The target was the flavin reductase (DIM6/NTAB) family NADH-FMN oxidoreductase RutF, from Actinomycetes.

Target sequence: MAHMAAPVSVITAARDGVGSGATVSALMSLSMTPEMLVVALDRTSATLEVIRNSRRFGVNILAVDQLDLAMHFASKVPEKFADLAWHLESGVPRLAGVSGWVRCTVERIQPGGDHVLVSGLVETAHHDPAQSPMTYHGRTFGTHAPR

Starting minibinder: SRERREYFERESERLLREAENGEISFNEALERQVALIREFSPDVADVVRRILDKEKGRPGFDFDAGEMLALIQIYAYNRLFKS

Co-folded model of the target and the binder:
């Protein structure tokens, strides 16, 4: 019934200043009081292992013109942070030019089959109104339209 | 227009489905996806082509071709139909 626009995001975390990141499209708001969200990460994700250690993560909501960044963080290249603009913000990697930024403390890590659900308490959030987010219609790409 | 958007969505879904089912290769599906995008905008298709060539040419690149196709479809939809 509803067409839900889901953002394409890169989930980031760092251990000892070394960044890790992974492209996801399974991101949802969980709560408004307190403000919380949930992300699904592949059970084997290197970024998930960094998050287990750091207990903090960033959500980088990609802008519509950031296909290369989406593909980059979906790949298995060994040094994902070498040739792009980013900085640590309170110990969490923040990518330059993104449409939105959310920094979270891990609240819960739960199994979800071949994925792991990471629930986060929002520490800060920022939206760049000059950037249009890259969004995925949850019932369209790679799925059949209902009806 | 709605009709053009629905055509793009339908054809894109078909390409992904056919590639996932083994009816065409993922490389074949990628080429047909770029051609479909070009029907709507040569400029968007050129960007997609440039990014594809760059990413496939990187040393140590290891990427799921179905995921690549899906990301391209998301990007193109946003560039063609969202303001």
């Amino acid at each position: 019934m509803a067409h839900m626009a889901a953002p394409v995001s890169v989930i980031t975390a760092a251990r000892d200043g070394v960044g890790s990141g992974a492209t996801v499209s399974a991101l949802m708001s969980l709560s408004m009081t307190p403000e919380m969200l949930v992300v699904a990460l592949d059970r084997t994700s290197a970024t998930l292992e960094v998050i287990r250690n750091s207990r903090r993560f960033g959500v980088n909501i990609l802008a519509v013109d950031q296909l290369d960044l989406a593909m980059h963080f979906a790949s298995k290249v060994p040094e994902k942070f070498a040739d792009l603009a980013w900085h640590l913000e309170s110990g969490v990697p923040r990518l330059a030019g993104v449409s939105g930024w959310v920094r979270c403390t891990v609240e819960r890590i739960q199994p979800g089959g071949d994925h792991v659900l990471v629930s986060g308490l929002v520490e800060t959030a920022h939206h760049d109104p000059a950037q249009s987010p890259m969004t995925y219609h949850g019932r369209t790409f790679g799925t059949h339209a209902p009806r | 227009s709605r009709e053009r958007r629905e055509y793009f969505e339908r054809e894109s879904e078909r390409l992904l489905r056919e590639a996932e089912n083994g009816e065409i290769s993922f490389n074949e599906a990628l080429e047909r996806q770029v051609a479909l995008i070009r029907e709507f905008s040569p400029d968007v298709a050129d960007v997609v082509r440039r990014i594809l060539d760059k990413e496939k040419g990187r040393p140590g690149f290891d990427f799921d071709a179905g995921e690549m196709l899906a990301l391209i479809q998301i990007y193109a939809y946003n560039r063609l139909f969202k303001s």

All structures and binding effects described here were predicted by computation, and none was measured in an experiment.

The first variant, A70T in the binder's fourth helix, was superior to the starting design by the score. Alanine had made no lasting contact, whereas threonine grazed target F141, and binder E9 gained a salt bridge with target R139. The larger side chain may have begun to fill a gap beside the aromatic ring. The mutation was kept.

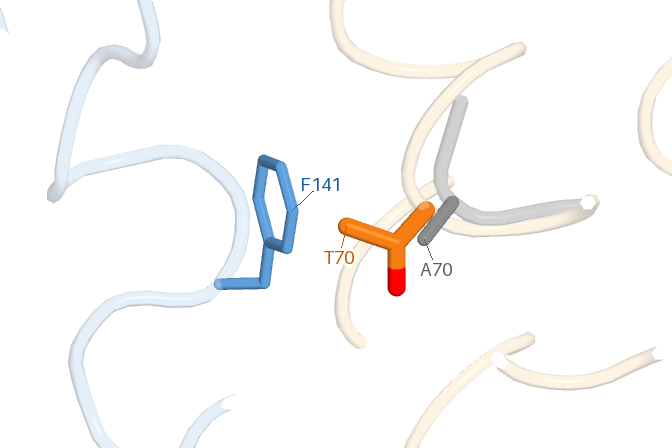
A70T beside target F141, with the old side chain in gray, the new one in orange and the target in blue. The close-ups each come from a single predicted structure, whose polar contacts are dashed; the text follows the consensus of the predictions, so the two can differ.

With R79K+K82L, in helix 4 and the loop after it, computed binding went up. R79 had only brushed target V64, but K79 formed a salt bridge with target D65. L82 rested against target H137, where lysine had lacked a steady partner, and binder E55 gained contact with target H72. Either the charge pair or the added packing could have been responsible, and both mutations joined A70T in the best design so far.

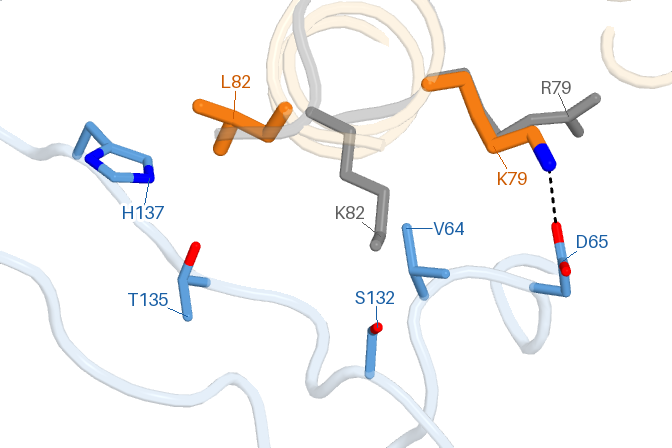
R79K+K82L with target V64, D65 and H137.

E13T, in helix 1, left computed binding about level and was set aside. Threonine replaced a faint contact with target T140 by a hydrogen bond to that residue's backbone. Such a bond may gain little when it merely replaces bonds to water.

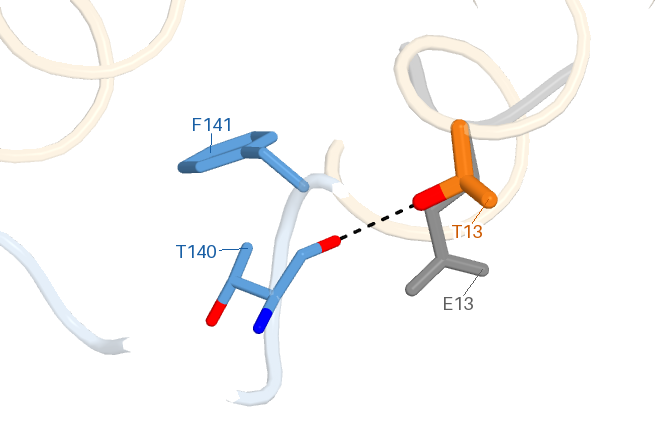
E13T near target T140 and F141.

N78H, in helix 4, was expected to hurt greatly. Asparagine had packed against target V64 and hydrogen-bonded to both the backbone and side chain of target T135. Histidine retained all of this, although binder F63 lost contact with target A74. The contacts did not explain so large a drop; perhaps the ring fitted less comfortably than the compact amide.

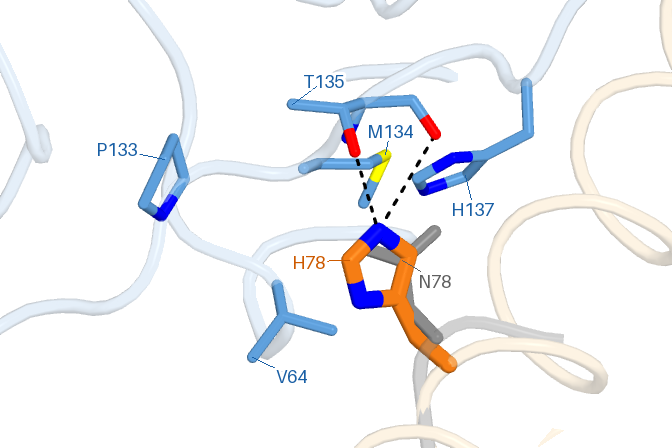
N78H among target V64, M134 and T135.

Computed binding went down with D62M, at the start of helix 4. Both residues lay against target K76 and shared a backbone hydrogen bond with it. Nearby, binder F63 left target M71, A74 and S75, while binder F61 met target S75 and V77. The cost may have come from this rearrangement or from removing a negative charge near the lysine.

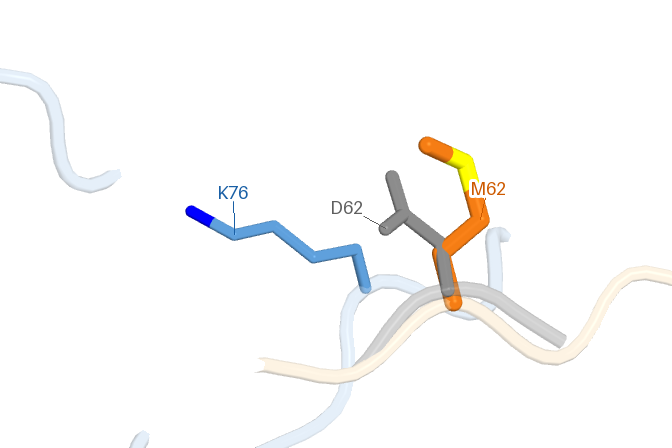
D62M next to target K76.

Q73F, in helix 4, made no appreciable difference by the score. Glutamine had leaned on target F141, but phenylalanine found no stable partner, so offering a second aromatic ring did not produce stacking. Contacts elsewhere were both gained and lost, and Q73 stayed.

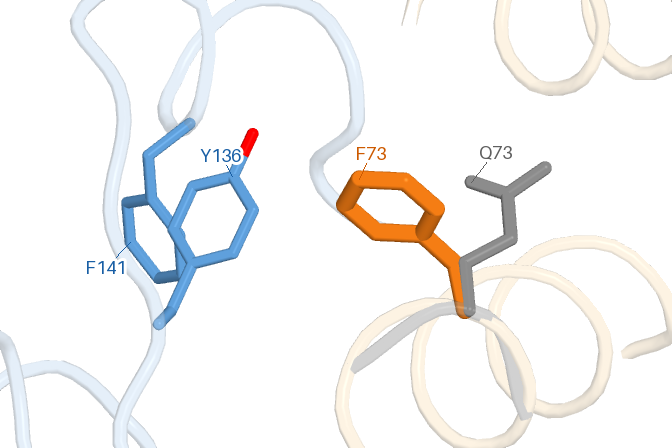
Q73F with target Y136 and F141.

E67R, also in helix 4, was expected neither to help nor to hurt and was not adopted. Glutamate had skimmed target A74, H144 and R147. Arginine packed against target A74 and hydrogen-bonded to the backbones of target T23 and A74. Binder F63 again lost its contacts, which may have offset the new bonds.

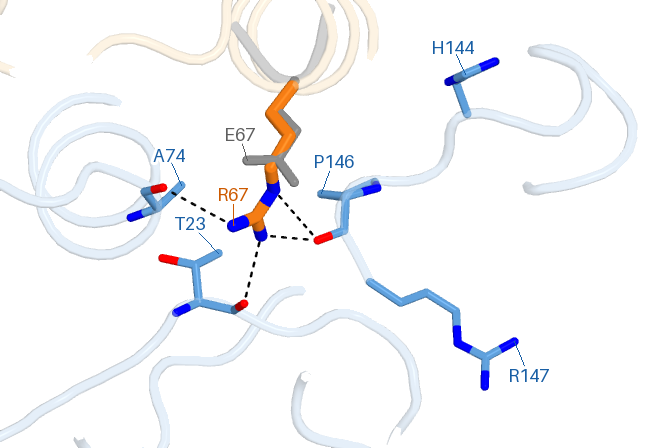
E67R amid target T23, A74, H144 and R147.

The helix 4 pair Q73V+N78S was far inferior to the best design so far by the score. V73 lost the contact with target F141, and S78 hardly reached target V64 and T135, forfeiting the hydrogen bonds. Since Q73F had given up the same F141 contact without penalty, the short serine was the likelier cause, though it was not tested alone.

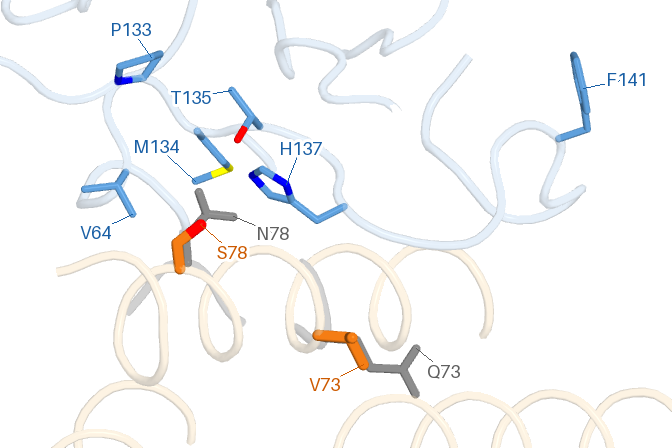
Q73V+N78S with target V64, T135 and F141.

N78Y sent computed binding sharply down. Tyrosine still touched target V64, but traded the hydrogen bonds to target T135 for packing and a hydrogen bond at target S132. Together with the histidine and serine variants, this suggested that the site favored asparagine's particular size and bonding geometry.

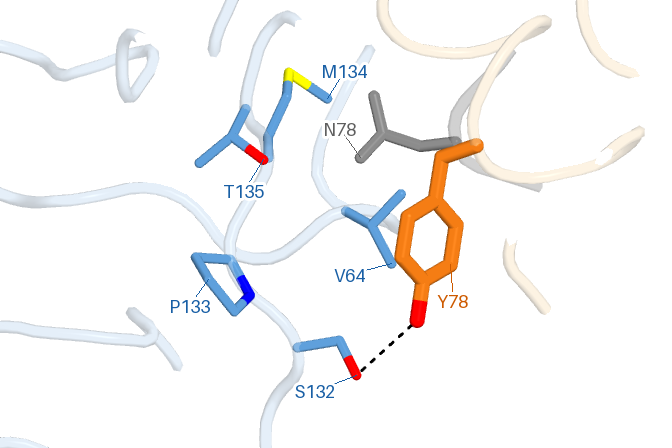
N78Y beside target V64, S132 and T135.

I51K+D64N, in helices 3 and 4 respectively, was expected to hurt. Isoleucine had covered target L67, D68 and M71; lysine kept the first two and formed a salt bridge with D68, but lost M71. Binder N64 grazed target H144 just as aspartate had, while binder F63 and Q73 lost target A74 and F141, respectively. The salt bridge may not have repaid the lost hydrophobic packing, but the two mutations' effects could not be separated.

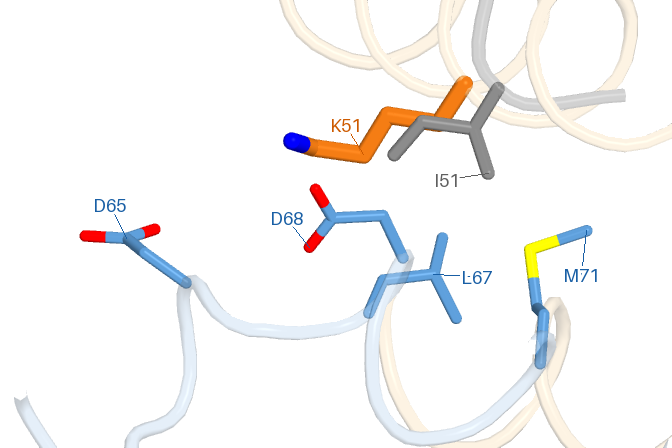
I51K against target L67, D68 and M71.

Computed binding held steady with L71I in helix 4, and leucine was retained. Both isomers nestled against target A70, M71 and P146, suggesting that this patch accepted either hydrophobic shape. Binder F63 lost its contacts here too, so that loss was not a reliable sign of a poorer variant.

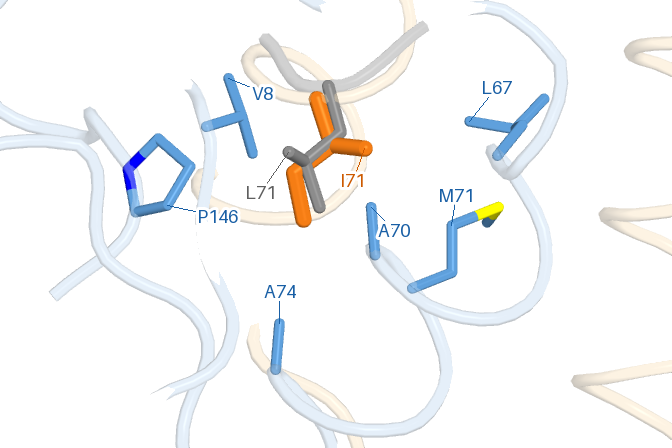
L71I with target A70, M71 and P146.

By the score, E67A was inferior. Alanine gave up glutamate's light contacts with target A74, H144 and R147, while binder F63 disengaged and binder I72 met target M71. Because arginine had been tolerated, this position may have preferred a long polar side chain of either charge.

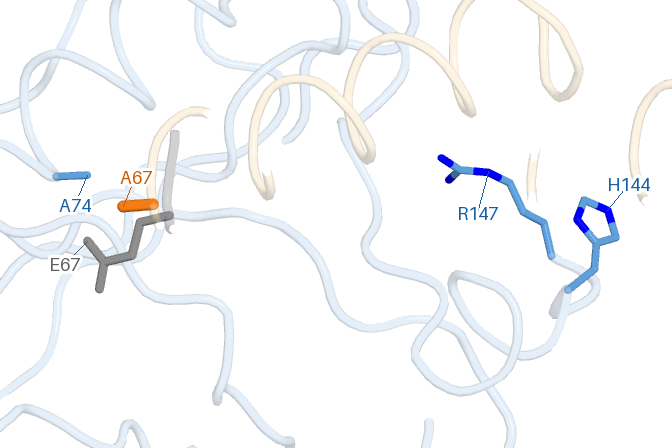
E67A near target A74, H144 and R147.

K79H, in helix 4, brought computed binding down. Histidine packed against target V64 and hydrogen-bonded to its backbone and to target D65, but the salt bridge with D65 was gone. Histidine is mostly uncharged at neutral pH, so lysine's charge was probably worth more than these added contacts.

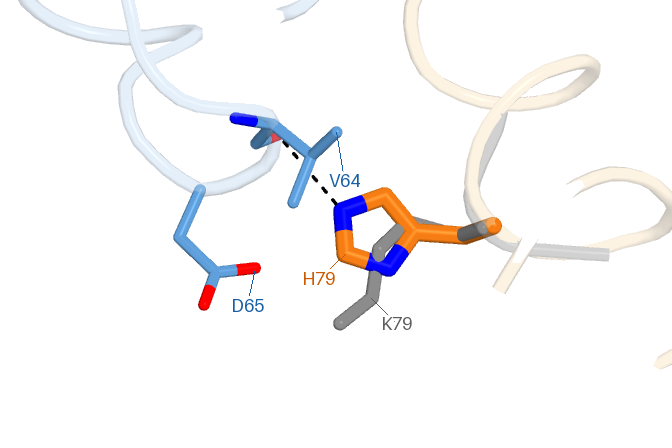
K79H beside target V64 and D65.

I74L, in helix 4, was expected to hurt badly. Isoleucine had fitted against target V8, M134 and Y136, and leucine kept V8 and Y136 but missed M134. The two side chains differ only in branching, so this hydrophobic patch appeared much more selective about shape than the one around binder L71.

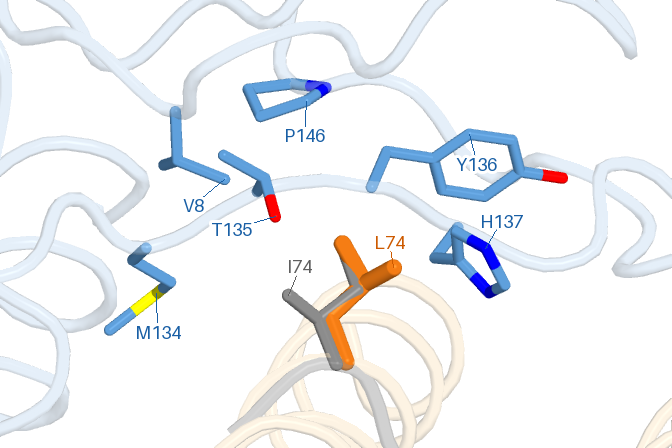
I74L among target V8, M134 and Y136.

With D64V, early in helix 4, computed binding went up substantially. Aspartate had only brushed target H144, whereas valine settled against target K76. Binder M68 gained target A74 and S75, and binder R58 formed a hydrogen bond with target H72. In exchange, binder E20 and E55 lost target H144 and H72, respectively, and binder D62 lost its backbone bond to target K76. Lysine has a long nonpolar stem, which may have suited valine and helped reseat this end of the helix. The mutation was carried forward.

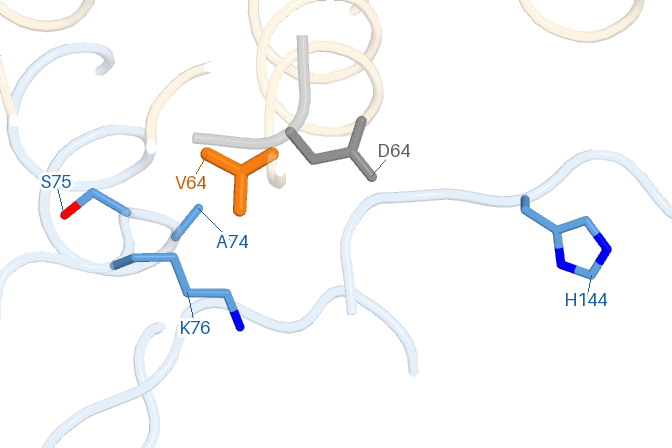
D64V with target A74, S75, K76 and H144.

E9L, in helix 1, was on a par with the new best design so far by the score and was left out. A glancing contact with target R139 gave way to equally faint ones with target T140 and F141, apparently too little to bury the leucine usefully.

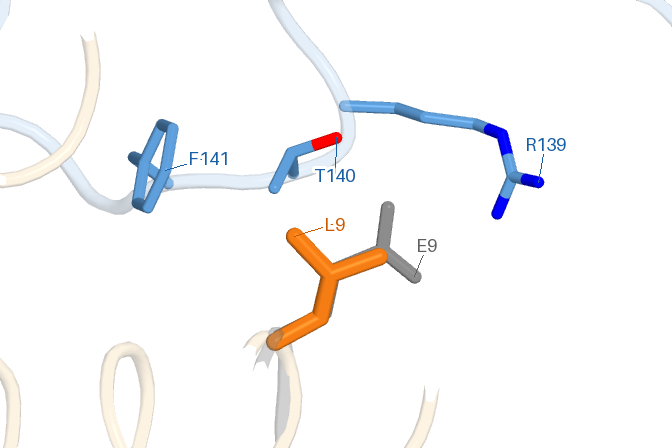
E9L near target R139, T140 and F141.

For E67I+M68G, both in helix 4, computed binding went down steeply. Binder position 67 grazed target A74 before and after. M68 had spanned target M71, A74 and S75, but glycine scarcely reached M71. Binder I51 and N78 also lost target M71 and M134, respectively. Glycine removes packing and tends to destabilize helices, making it the stronger suspect, although losing the polar E67 could have contributed.

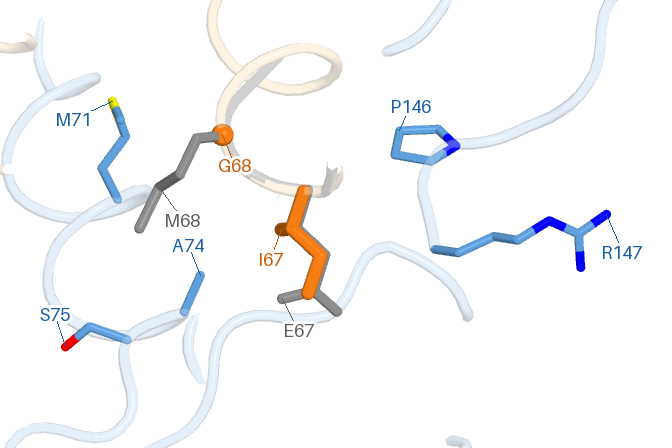
E67I+M68G beside target M71, A74 and S75.

L15I+R58Q was expected to have little effect and was not kept. Position 15, in helix 1, had no lasting target contact in either form. In the loop before helix 4, Q58 preserved arginine's packing against target V77 but lost the hydrogen bond to target H72, suggesting that this bond was dispensable.

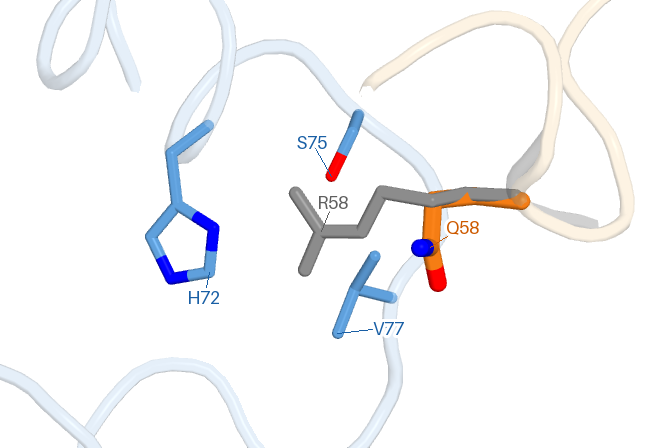
R58Q with target H72 and V77.

P59T, in the same loop, left computed binding essentially unchanged. Proline had lightly touched target K76 and V77, and threonine grazed only K76, consistent with a position on the fringe of the interface.

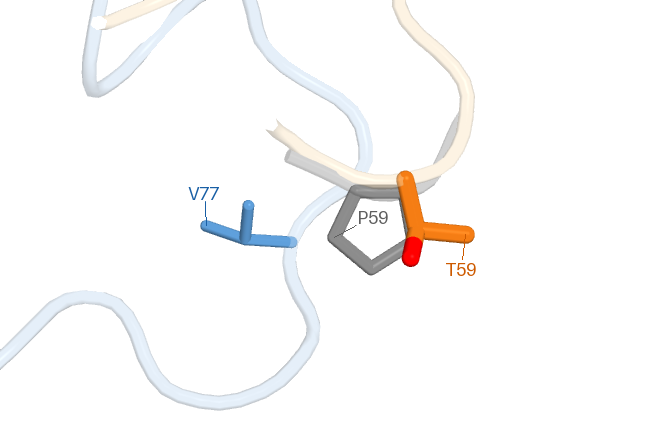
P59T next to target V77.

The best design overall carried D64V+A70T+R79K+K82L. It was far superior to the start by the score, and its interface was predicted with confidence.

Final sequence: SRERREYFERESERLLREAENGEISFNEALERQVALIREFSPDVADVVRRILDKEKGRPGFDFVAGEMLTLIQIYAYNKLFLS

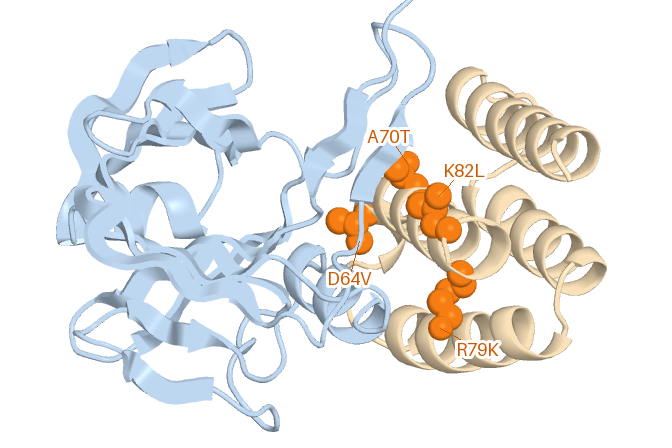
The whole final complex, with the target in pale blue, the binder in pale orange and the side chains that differ from the start as orange spheres.

The predictions favored an interface carried mainly by binder helix 4. Its most demanding positions were 74, with isoleucine against target V8, M134 and Y136, and 78, with asparagine hydrogen-bonded to target T135. They also favored valine at binder position 64 against target K76, lysine at 79 opposite target D65, and a long polar residue at 67. Hydrophobic side chains at binder positions 51, 68 and 71 surrounded target M71, with leucine or isoleucine serving at 71. The binder's Y75, against target V64 and L67, and Y77, against target H137, were never varied. Binder T70 and L82 arrived in favorable variants, though neither held a steady contact in the final model.

The changes to avoid, according to the predictions, were altering the branching at binder position 74, resizing N78, and replacing D62, E67 or K79 with the uncharged residues tried. Lysine at 51 and glycine at 68 also looked unfavorable, although each was seen only alongside another mutation. Extra hydrogen bonds at the edges brought no predicted gain on their own, and a close fit in the center appeared to matter more.